Engineer: The target is an AMP-binding enzyme C-terminal domain-containing protein from Strongyloidea.

Target sequence: MIKVRGWQVNPYEIEEAIKSNVDGVKDCAVVGVKYGSDGHRPKAFVVGDVDKDAVKEFVKEKFISYKHLCAVEIVDDIPKTPSGKIMRTKLAGEVNPYL

Starting minibinder sequence: SISVREALETLTDIKNFVRPYARKFSGIKERDLVSAFDAVFRLARRGKLSDRDIEDLLELADEFKKKGTRQQLENLINKLRYVARNQ

A model of the two together, with the target as the first chain:
């Protein structure tokens, strides 16, 4: 579960909606990422020939505001365990840049 | 627009968050809180809860989460009643 302003967000629900409704999406993972000083926001990683703005707008149209995506990133693959489970912690943890 | 399922889930999350606080304020009864939610749940099941009303309820719940006052809880209850009547 992702926590956004204290509200629980189920990433599977958003992932399934994106995969089922946005043409060109081959795979999708949603994770919580740090967003400013206020905690976490959902971010989508998407495999496919798709406009990232179309994904963001789809979620904005169909979901309540605290589930809206702060960002969408088109990627070549989504890291998974040998059993096929999305490695959400790895995706979320890798967005901590050092300057 | 937000689906009936999304609206019901959002209302459920708000209700579950605020319900434990009903007994912390004199003059607020848990059954009145639950009754106000039930009226809006009925509207939502019929597909008649607008996106604006759901977002307004969320905003009032966020204010209660932030400030935790009797007034914020009463504002939420009053909005629930208003939404249920103004269909």
């Amino acid at each position: 579960m992702i926590k956004v302003r204290g509200w629980q967000v189920n990433p599977y629900e958003i992932e399934e909606a994106i995969k089922s409704n946005v043409d060109g999406v081959k795979d999708c993972a949603v994770v919580g990422v740090k967003y400013g000083s206020d905690g976490h926001r959902p971010k989508a990683f998407v495999v496919g020939d798709v406009d990232k703005d179309a994904v963001k707008e789809f979620v904005k149209e169909k979901f309540i505001s605290y589930k809206h995506l702060c960002a969408v990133e088109i990627v070549d693959d989504i890291p998974k365990t040998p059993s096929g489970k999305i490695m959400r912690t790895k995706l979320a943890g890798e967005v901590n840049p050092y300057l | 627009s937000i689906s009936v399922r999304e609206a019901l889930e959002t209302l459920t999350d708000i209700k579950n968050f605020v319900r434990p606080y009903a007994r912390k304020f004199s003059g607020i009864k848990e059954r009145d809180l639950v009754s106000a939610f039930d009226a809006v749940f009925r509207l939502a099941r019929r597909g008649k809860l607008s996106d604006r009303d759901i977002e307004d309820l969320l905003e009032l719940a966020d204010e209660f989460k932030k400030k935790g006052t009797r007034q914020q809880l009463e504002n939420l209850i009053n909005k629930l009643r208003y939404v249920a009547r103004n269909q």

Analyst: Every structure and binding outcome here comes from prediction, and none has been measured.

Engineer: Take the binder mutant with F to W at position 17 and L to Q at position 58. Is it predicted to bind more strongly or more weakly than the starting design, our baseline?

Analyst: Much more weakly. In the baseline, F17 in helix 1 rests against target W7, and L58 in helix 3 touches target W7, I64 and Y66. The mutant has no reliable bound structure. A larger ring may crowd W7, or a polar amide may suit that hydrophobic patch poorly.

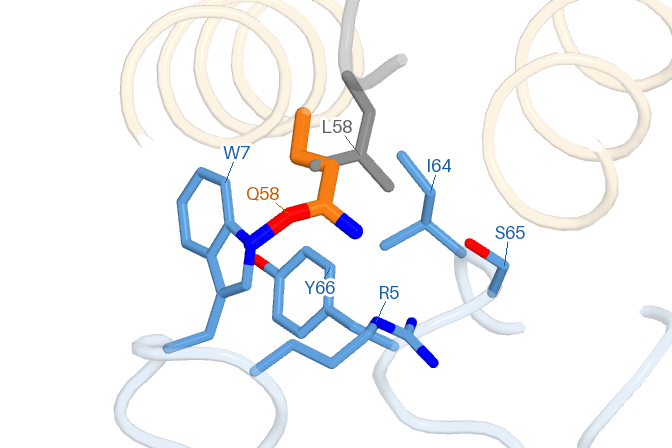
L to Q at binder position 58 near target W7, I64 and Y66, with the old side chain gray, the new one orange and target residues blue. In every panel, a dashed line is a polar contact in that particular model; only those that persist from model to model count as bonds in the text.

Engineer: Does I to R at position 2, with I to V at position 54, help or hurt?

Analyst: It hurts predicted binding badly, leaving the binder's placement uncertain. I2, in the opening loop, lies against target F63 and I64, and I54 in helix 3 also meets I64. Arginine brings charge to a greasy surface and valine shortens a contact, but their effects can't be separated here.

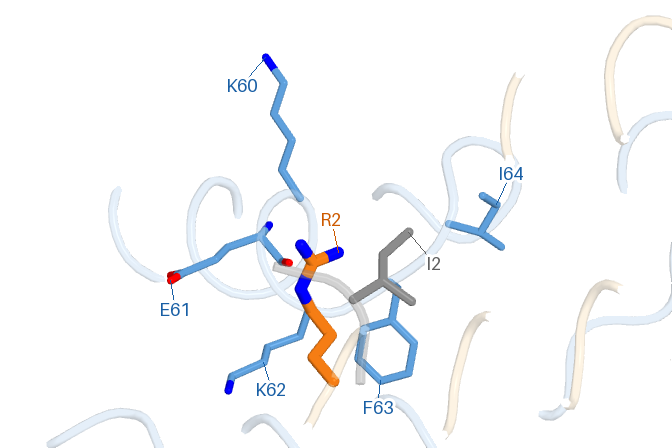
I to R at binder position 2, near target F63 and I64.

Engineer: Explain what I to L at position 2 and F to M at position 41 do.

Analyst: They enhance predicted binding, and this mutant becomes the baseline. L2 covers target F63 and I64 just as isoleucine does, while position 41 in helix 2 has no lasting target contact with either side chain. Leucine's shape may fit better, but the contacts don't show which swap matters.

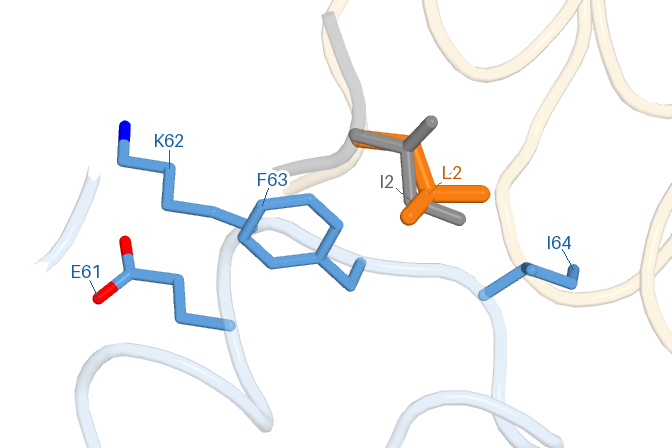
I to L at binder position 2, beside target F63 and I64.

Engineer: Is a mutant with E to R at position 6, E to I at position 9 and E to I at position 55 worth pursuing?

Analyst: No, it is predicted to bind far worse, with no dependable complex. E6 and E9 in helix 1 form salt bridges with target K67, despite sitting near the negative target E13. E6 also lies against target F63 and I64 and hydrogen-bonds to the I64 backbone, while E55 in helix 3 hydrogen-bonds to target S65. Removing all these carboxylates probably strips away polar anchors.

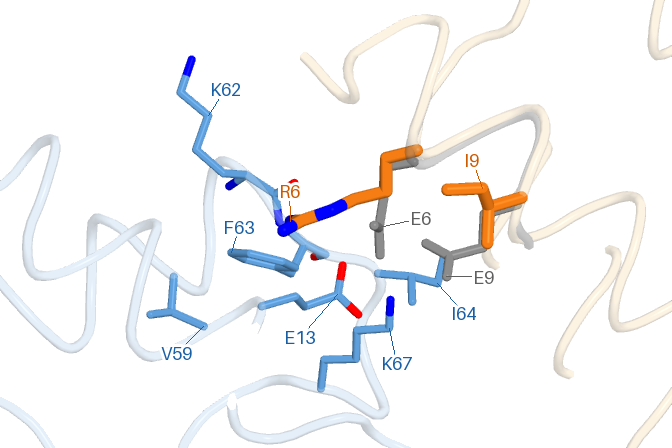
E to R at binder position 6 and E to I at position 9, overlaid on the baseline's pose near target E13, I64 and K67.

Engineer: Does binding rise after I to V at position 14 and D to N at position 62?

Analyst: No, it falls steeply in the prediction. V14 in helix 1 still touches target W7, and N62 in helix 3 keeps the aspartate's hydrogen bond to W7. But the neutral amide loses the salt bridge with target R5, and binder E55 no longer rests against target S65. The missing charge is a plausible cause, though the smaller valine may contribute.

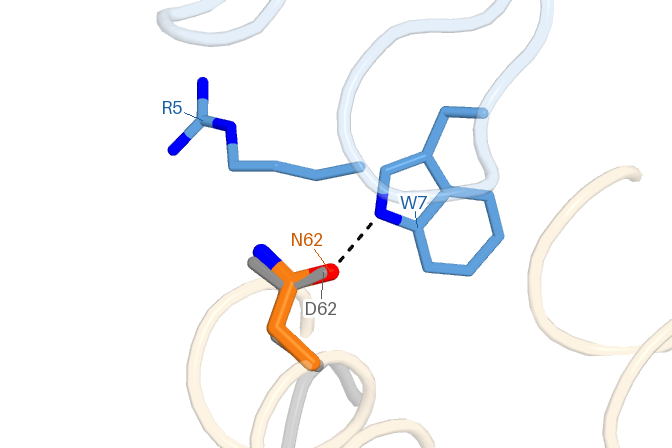
D to N at binder position 62, with target R5 and W7.

Engineer: Stronger or weaker with I to M at position 14, F to R at position 17 and K to E at position 65?

Analyst: Far weaker, as modelled, and no clear binding arrangement emerges. I14 and F17 both contact target W7, and K65 in helix 3 lies along target R5, G6 and W7. Trading a ring for a charge and shortening lysine's reach could both disturb the enclosure around that tryptophan.

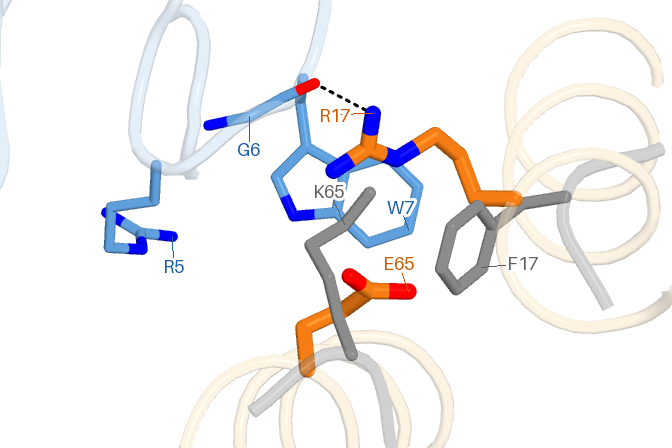
F to R at binder position 17 and K to E at position 65, near target R5, G6 and W7.

Engineer: Do E to Q at position 9, L to I at position 58 and K to Y at position 65 help or hurt?

Analyst: They hurt greatly in the prediction, which settles on no trustworthy complex. Glutamine can't keep E9's salt bridge to target K67. Isoleucine branches earlier than leucine, changing the shape offered to target W7, I64 and Y66, and tyrosine puts a bulky ring where K65 meets W7. Any of these could be responsible.

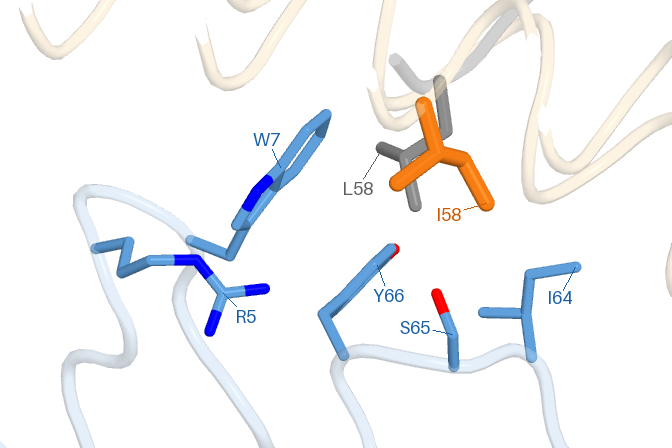
L to I at binder position 58, near target W7, I64 and Y66.

Engineer: What does L to K at position 60 do?

Analyst: It leaves predicted binding about unchanged, so the baseline stays. This helix 3 position makes no sustained target contact as leucine or lysine, which probably explains why it accepts a charge.

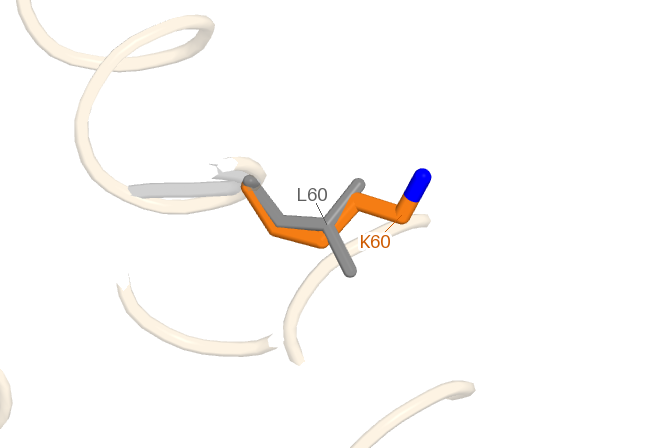
L to K at binder position 60, with no target residue close enough to draw.

Engineer: Is T to I at position 10 worth pursuing?

Analyst: No, its computed binding is far worse. T10 in helix 1 sits against target I64, and with isoleucine the binder can't be placed reliably. This is a lone swap, so the effect belongs to this position. The space may be too tight for a larger side chain, even a hydrophobic one.

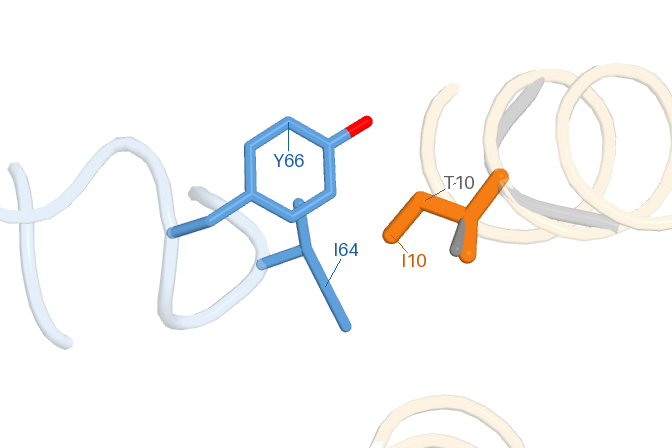
T to I at binder position 10, overlaid on the baseline's pose near target I64 and Y66.

Engineer: Determine whether binding rises after L to M at position 2, S to R at position 3 and I to V at position 54.

Analyst: No, it is predicted to stay roughly flat, and the baseline holds. M2 keeps target I64, gives up F63 and gains a backbone-to-backbone hydrogen bond with target E61. R3 grazes target K62 and F63, where serine has no regular contact. V54 sits against I64, which I54 only brushes in this baseline. Gains and losses may cancel. Valine's acceptance here also suggests that R2 is the likelier problem in their earlier pairing.

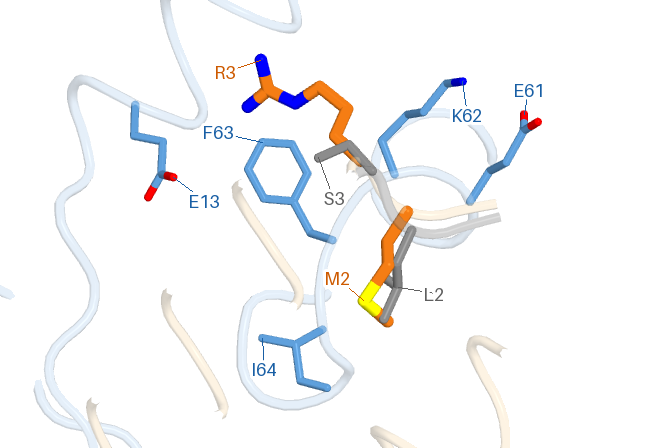
L to M at binder position 2 and S to R at position 3, near target E61, K62, F63 and I64.

Engineer: Is the mutant with D to A at position 13 a stronger or a weaker binder?

Analyst: A stronger one by prediction, and it becomes the baseline. D13 in helix 1 hydrogen-bonds to target Y66 in the starting design, but after the swaps at 2 and 41 it only skims W7 and Y66. Alanine settles against W7. A small nonpolar group probably suits that ring better than a carboxylate without a firm partner.

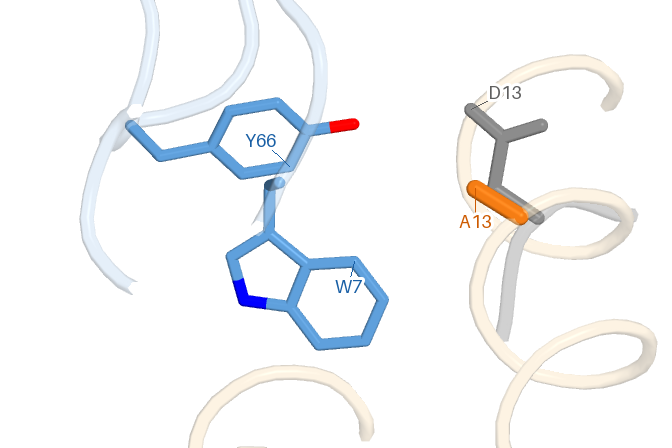
D to A at binder position 13, beside target W7 and Y66.

Engineer: Does E to W at position 6, with K to Q at position 65, help or hurt?

Analyst: It hurts predicted binding severely, and no convincing complex forms. Tryptophan can't reproduce E6's salt bridge with target K67 and may be too bulky beside target F63 and I64. Glutamine also shortens the side chain that meets target W7, so the blame may be shared.

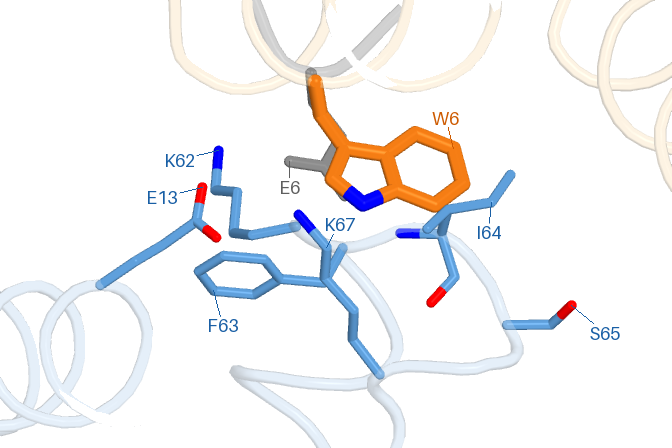
E to W at binder position 6, overlaid on the baseline's pose near target F63, I64 and K67.

Engineer: Explain the effect of L to Y at position 2, A to K at position 7 and F to Y at position 25.

Analyst: They enhance predicted binding, making this the new baseline. Y2 keeps leucine's contacts with target F63 and I64 and extends to target E61 and K62, while binder I54 regains its hold on I64. Position 7 in helix 1 and position 25 in a loop make no consistent target contact before or after. The broad ring at 2 is the likeliest explanation, though it isn't tested alone.

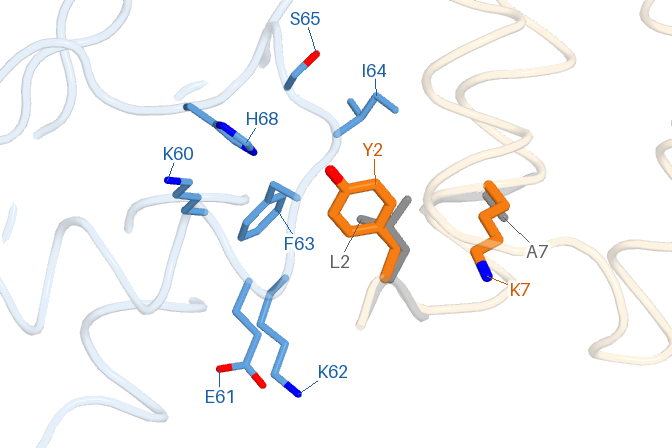
L to Y at binder position 2 and A to K at position 7, with target E61, K62, F63 and I64.

Engineer: Is E to Y at position 6, with A to I at position 13, worth pursuing?

Analyst: No, it is expected to bind far worse, and its position on the target is unresolved. Tyrosine removes the charge that pairs with target K67, and isoleucine may overfill the spot where A13 meets target W7.

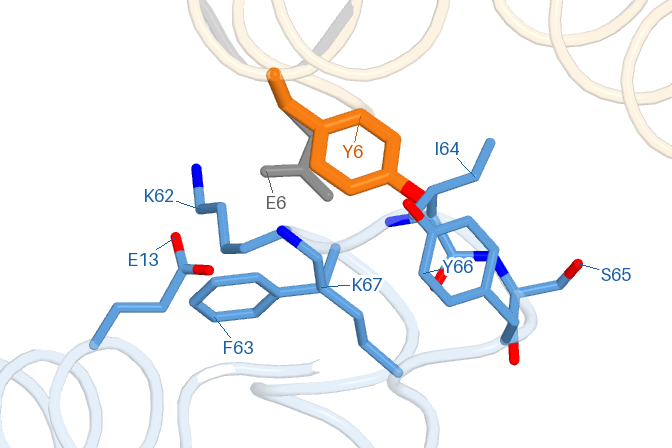
E to Y at binder position 6, overlaid on the baseline's pose near target F63, I64 and K67.

Engineer: Does binding rise with S to E at position 1, S to V at position 3 and E to I at position 6?

Analyst: No, predicted binding drops sharply, with no credible bound structure. S1 only brushes target E61 and K62, and S3 just grazes K62. E6 has more to lose, since isoleucine's side chain can neither pair with target K67 nor hydrogen-bond to the I64 backbone. That makes it the main suspect.

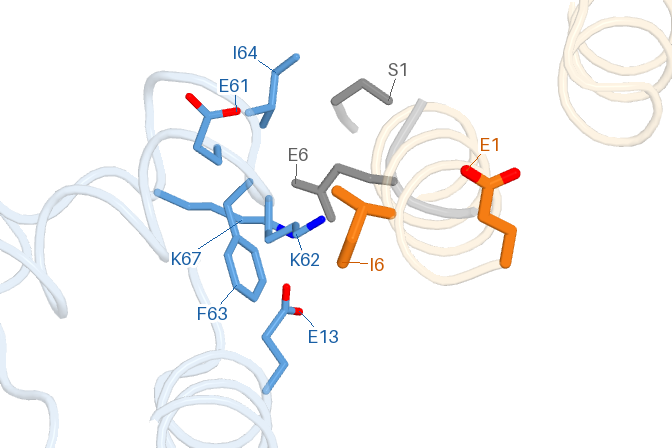
E to I at binder position 6 and S to E at position 1, near target E61, K62, I64 and K67.

Engineer: Which describes L to E at position 58, stronger or weaker?

Analyst: Much weaker in the prediction, which finds no secure placement. This lone swap puts a charge where leucine nestles among target W7, I64 and Y66, and burying it is probably costly. The mutants carrying glutamine or isoleucine here also fare poorly, so shape may matter alongside hydrophobicity, though both carry other swaps.

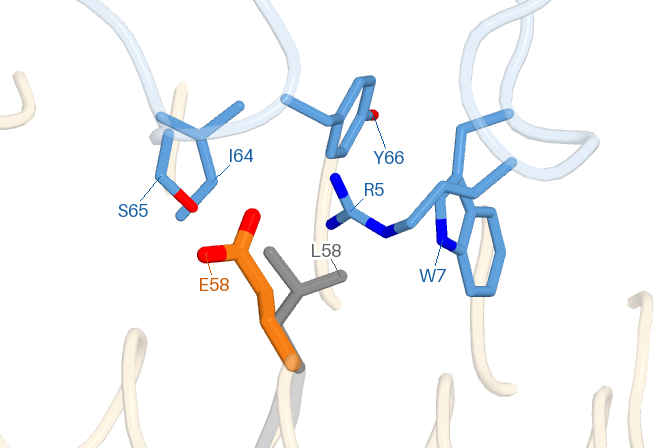
L to E at binder position 58, overlaid on the baseline's pose near target W7, I64 and Y66.

Engineer: Do Y to E at position 2, E to R at position 6 and E to R at position 9 help or hurt?

Analyst: They hurt computed binding heavily, leaving the complex ill-defined. Position 2 loses the ring that spans target E61 to I64. The arginines might suit target E13, but they replace the salt bridges to target K67 with likely repulsion.

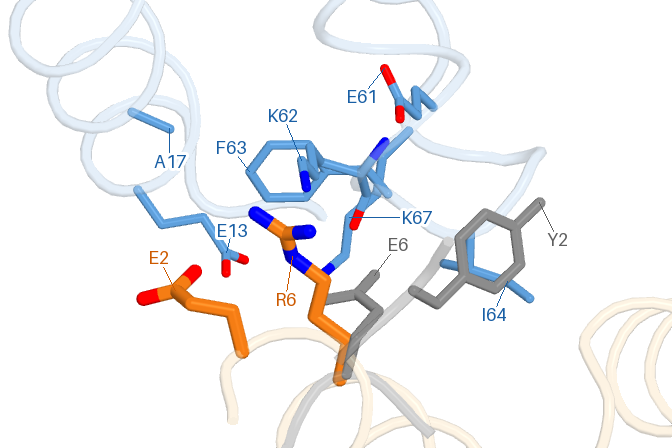
E to R at binder position 6 and Y to E at position 2, overlaid on the baseline's pose near target E13, F63, I64 and K67.

Engineer: What do E to R at position 6 and I to L at position 14 do?

Analyst: They strongly impair predicted binding, again without a reliable complex. R6 reverses the charge facing target K67, and L14 reshapes a contact with target W7. Every mutant lacking E6 fares badly, which suggests it matters, although each has other swaps too.

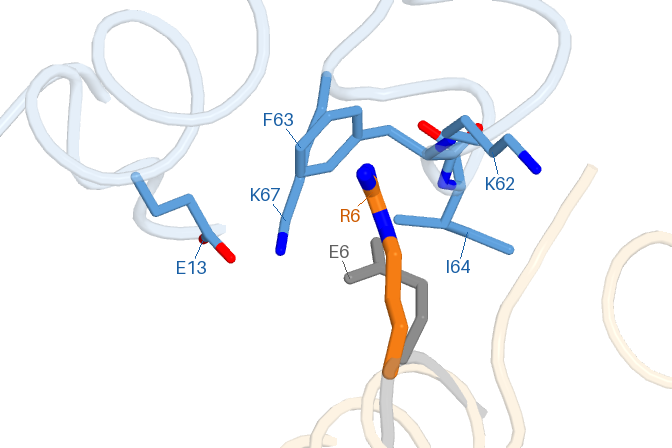
E to R at binder position 6, overlaid on the baseline's pose near target E13, I64 and K67.

Engineer: Which design is best overall?

Analyst: The current baseline, which differs from the start by Y2, K7, A13, Y25 and M41. It is predicted to bind far better than the starting design, with a confidently modelled interface.

Final sequence: SYSVREKLETLTAIKNFVRPYARKYSGIKERDLVSAFDAVMRLARRGKLSDRDIEDLLELADEFKKKGTRQQLENLINKLRYVARNQ

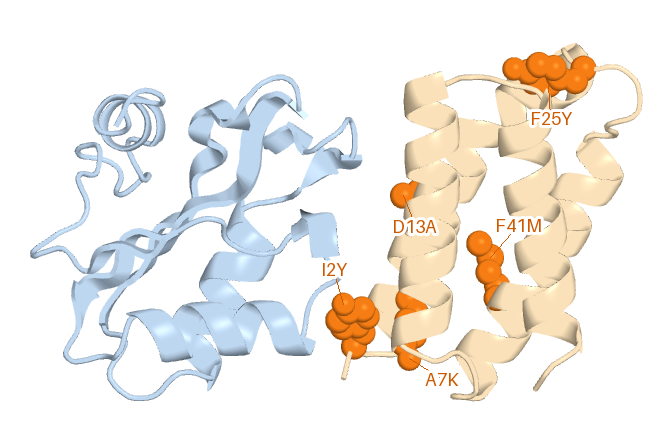
The whole final complex, with the target pale blue, the binder pale orange and side chains that differ from the start as orange spheres.

Engineer: What does this target want from a binder?

Analyst: The predictions favor close, mostly nonpolar packing around target W7 and I64. Binder A13, I14, F17, A61 and the long chain of K65 surround W7, with small alanine preferred to aspartate at 13. Leucine at 58 spans both sites. I64 is also met by compact threonine at 10, isoleucine or valine at 54, and an uncharged, sizeable residue at 2, where the best design has tyrosine.

Around that core, the predictions favor acidic side chains: E6 and E9 for target K67, E55 for target S65, and D62 for target R5 and W7. That evidence comes from combined swaps, so individual contributions remain uncertain.

The clearest things to avoid are a charge at 58 and the bulkier isoleucine at 10. The predictions also discourage removing those acids, charging position 2 or reshaping the side chains around W7.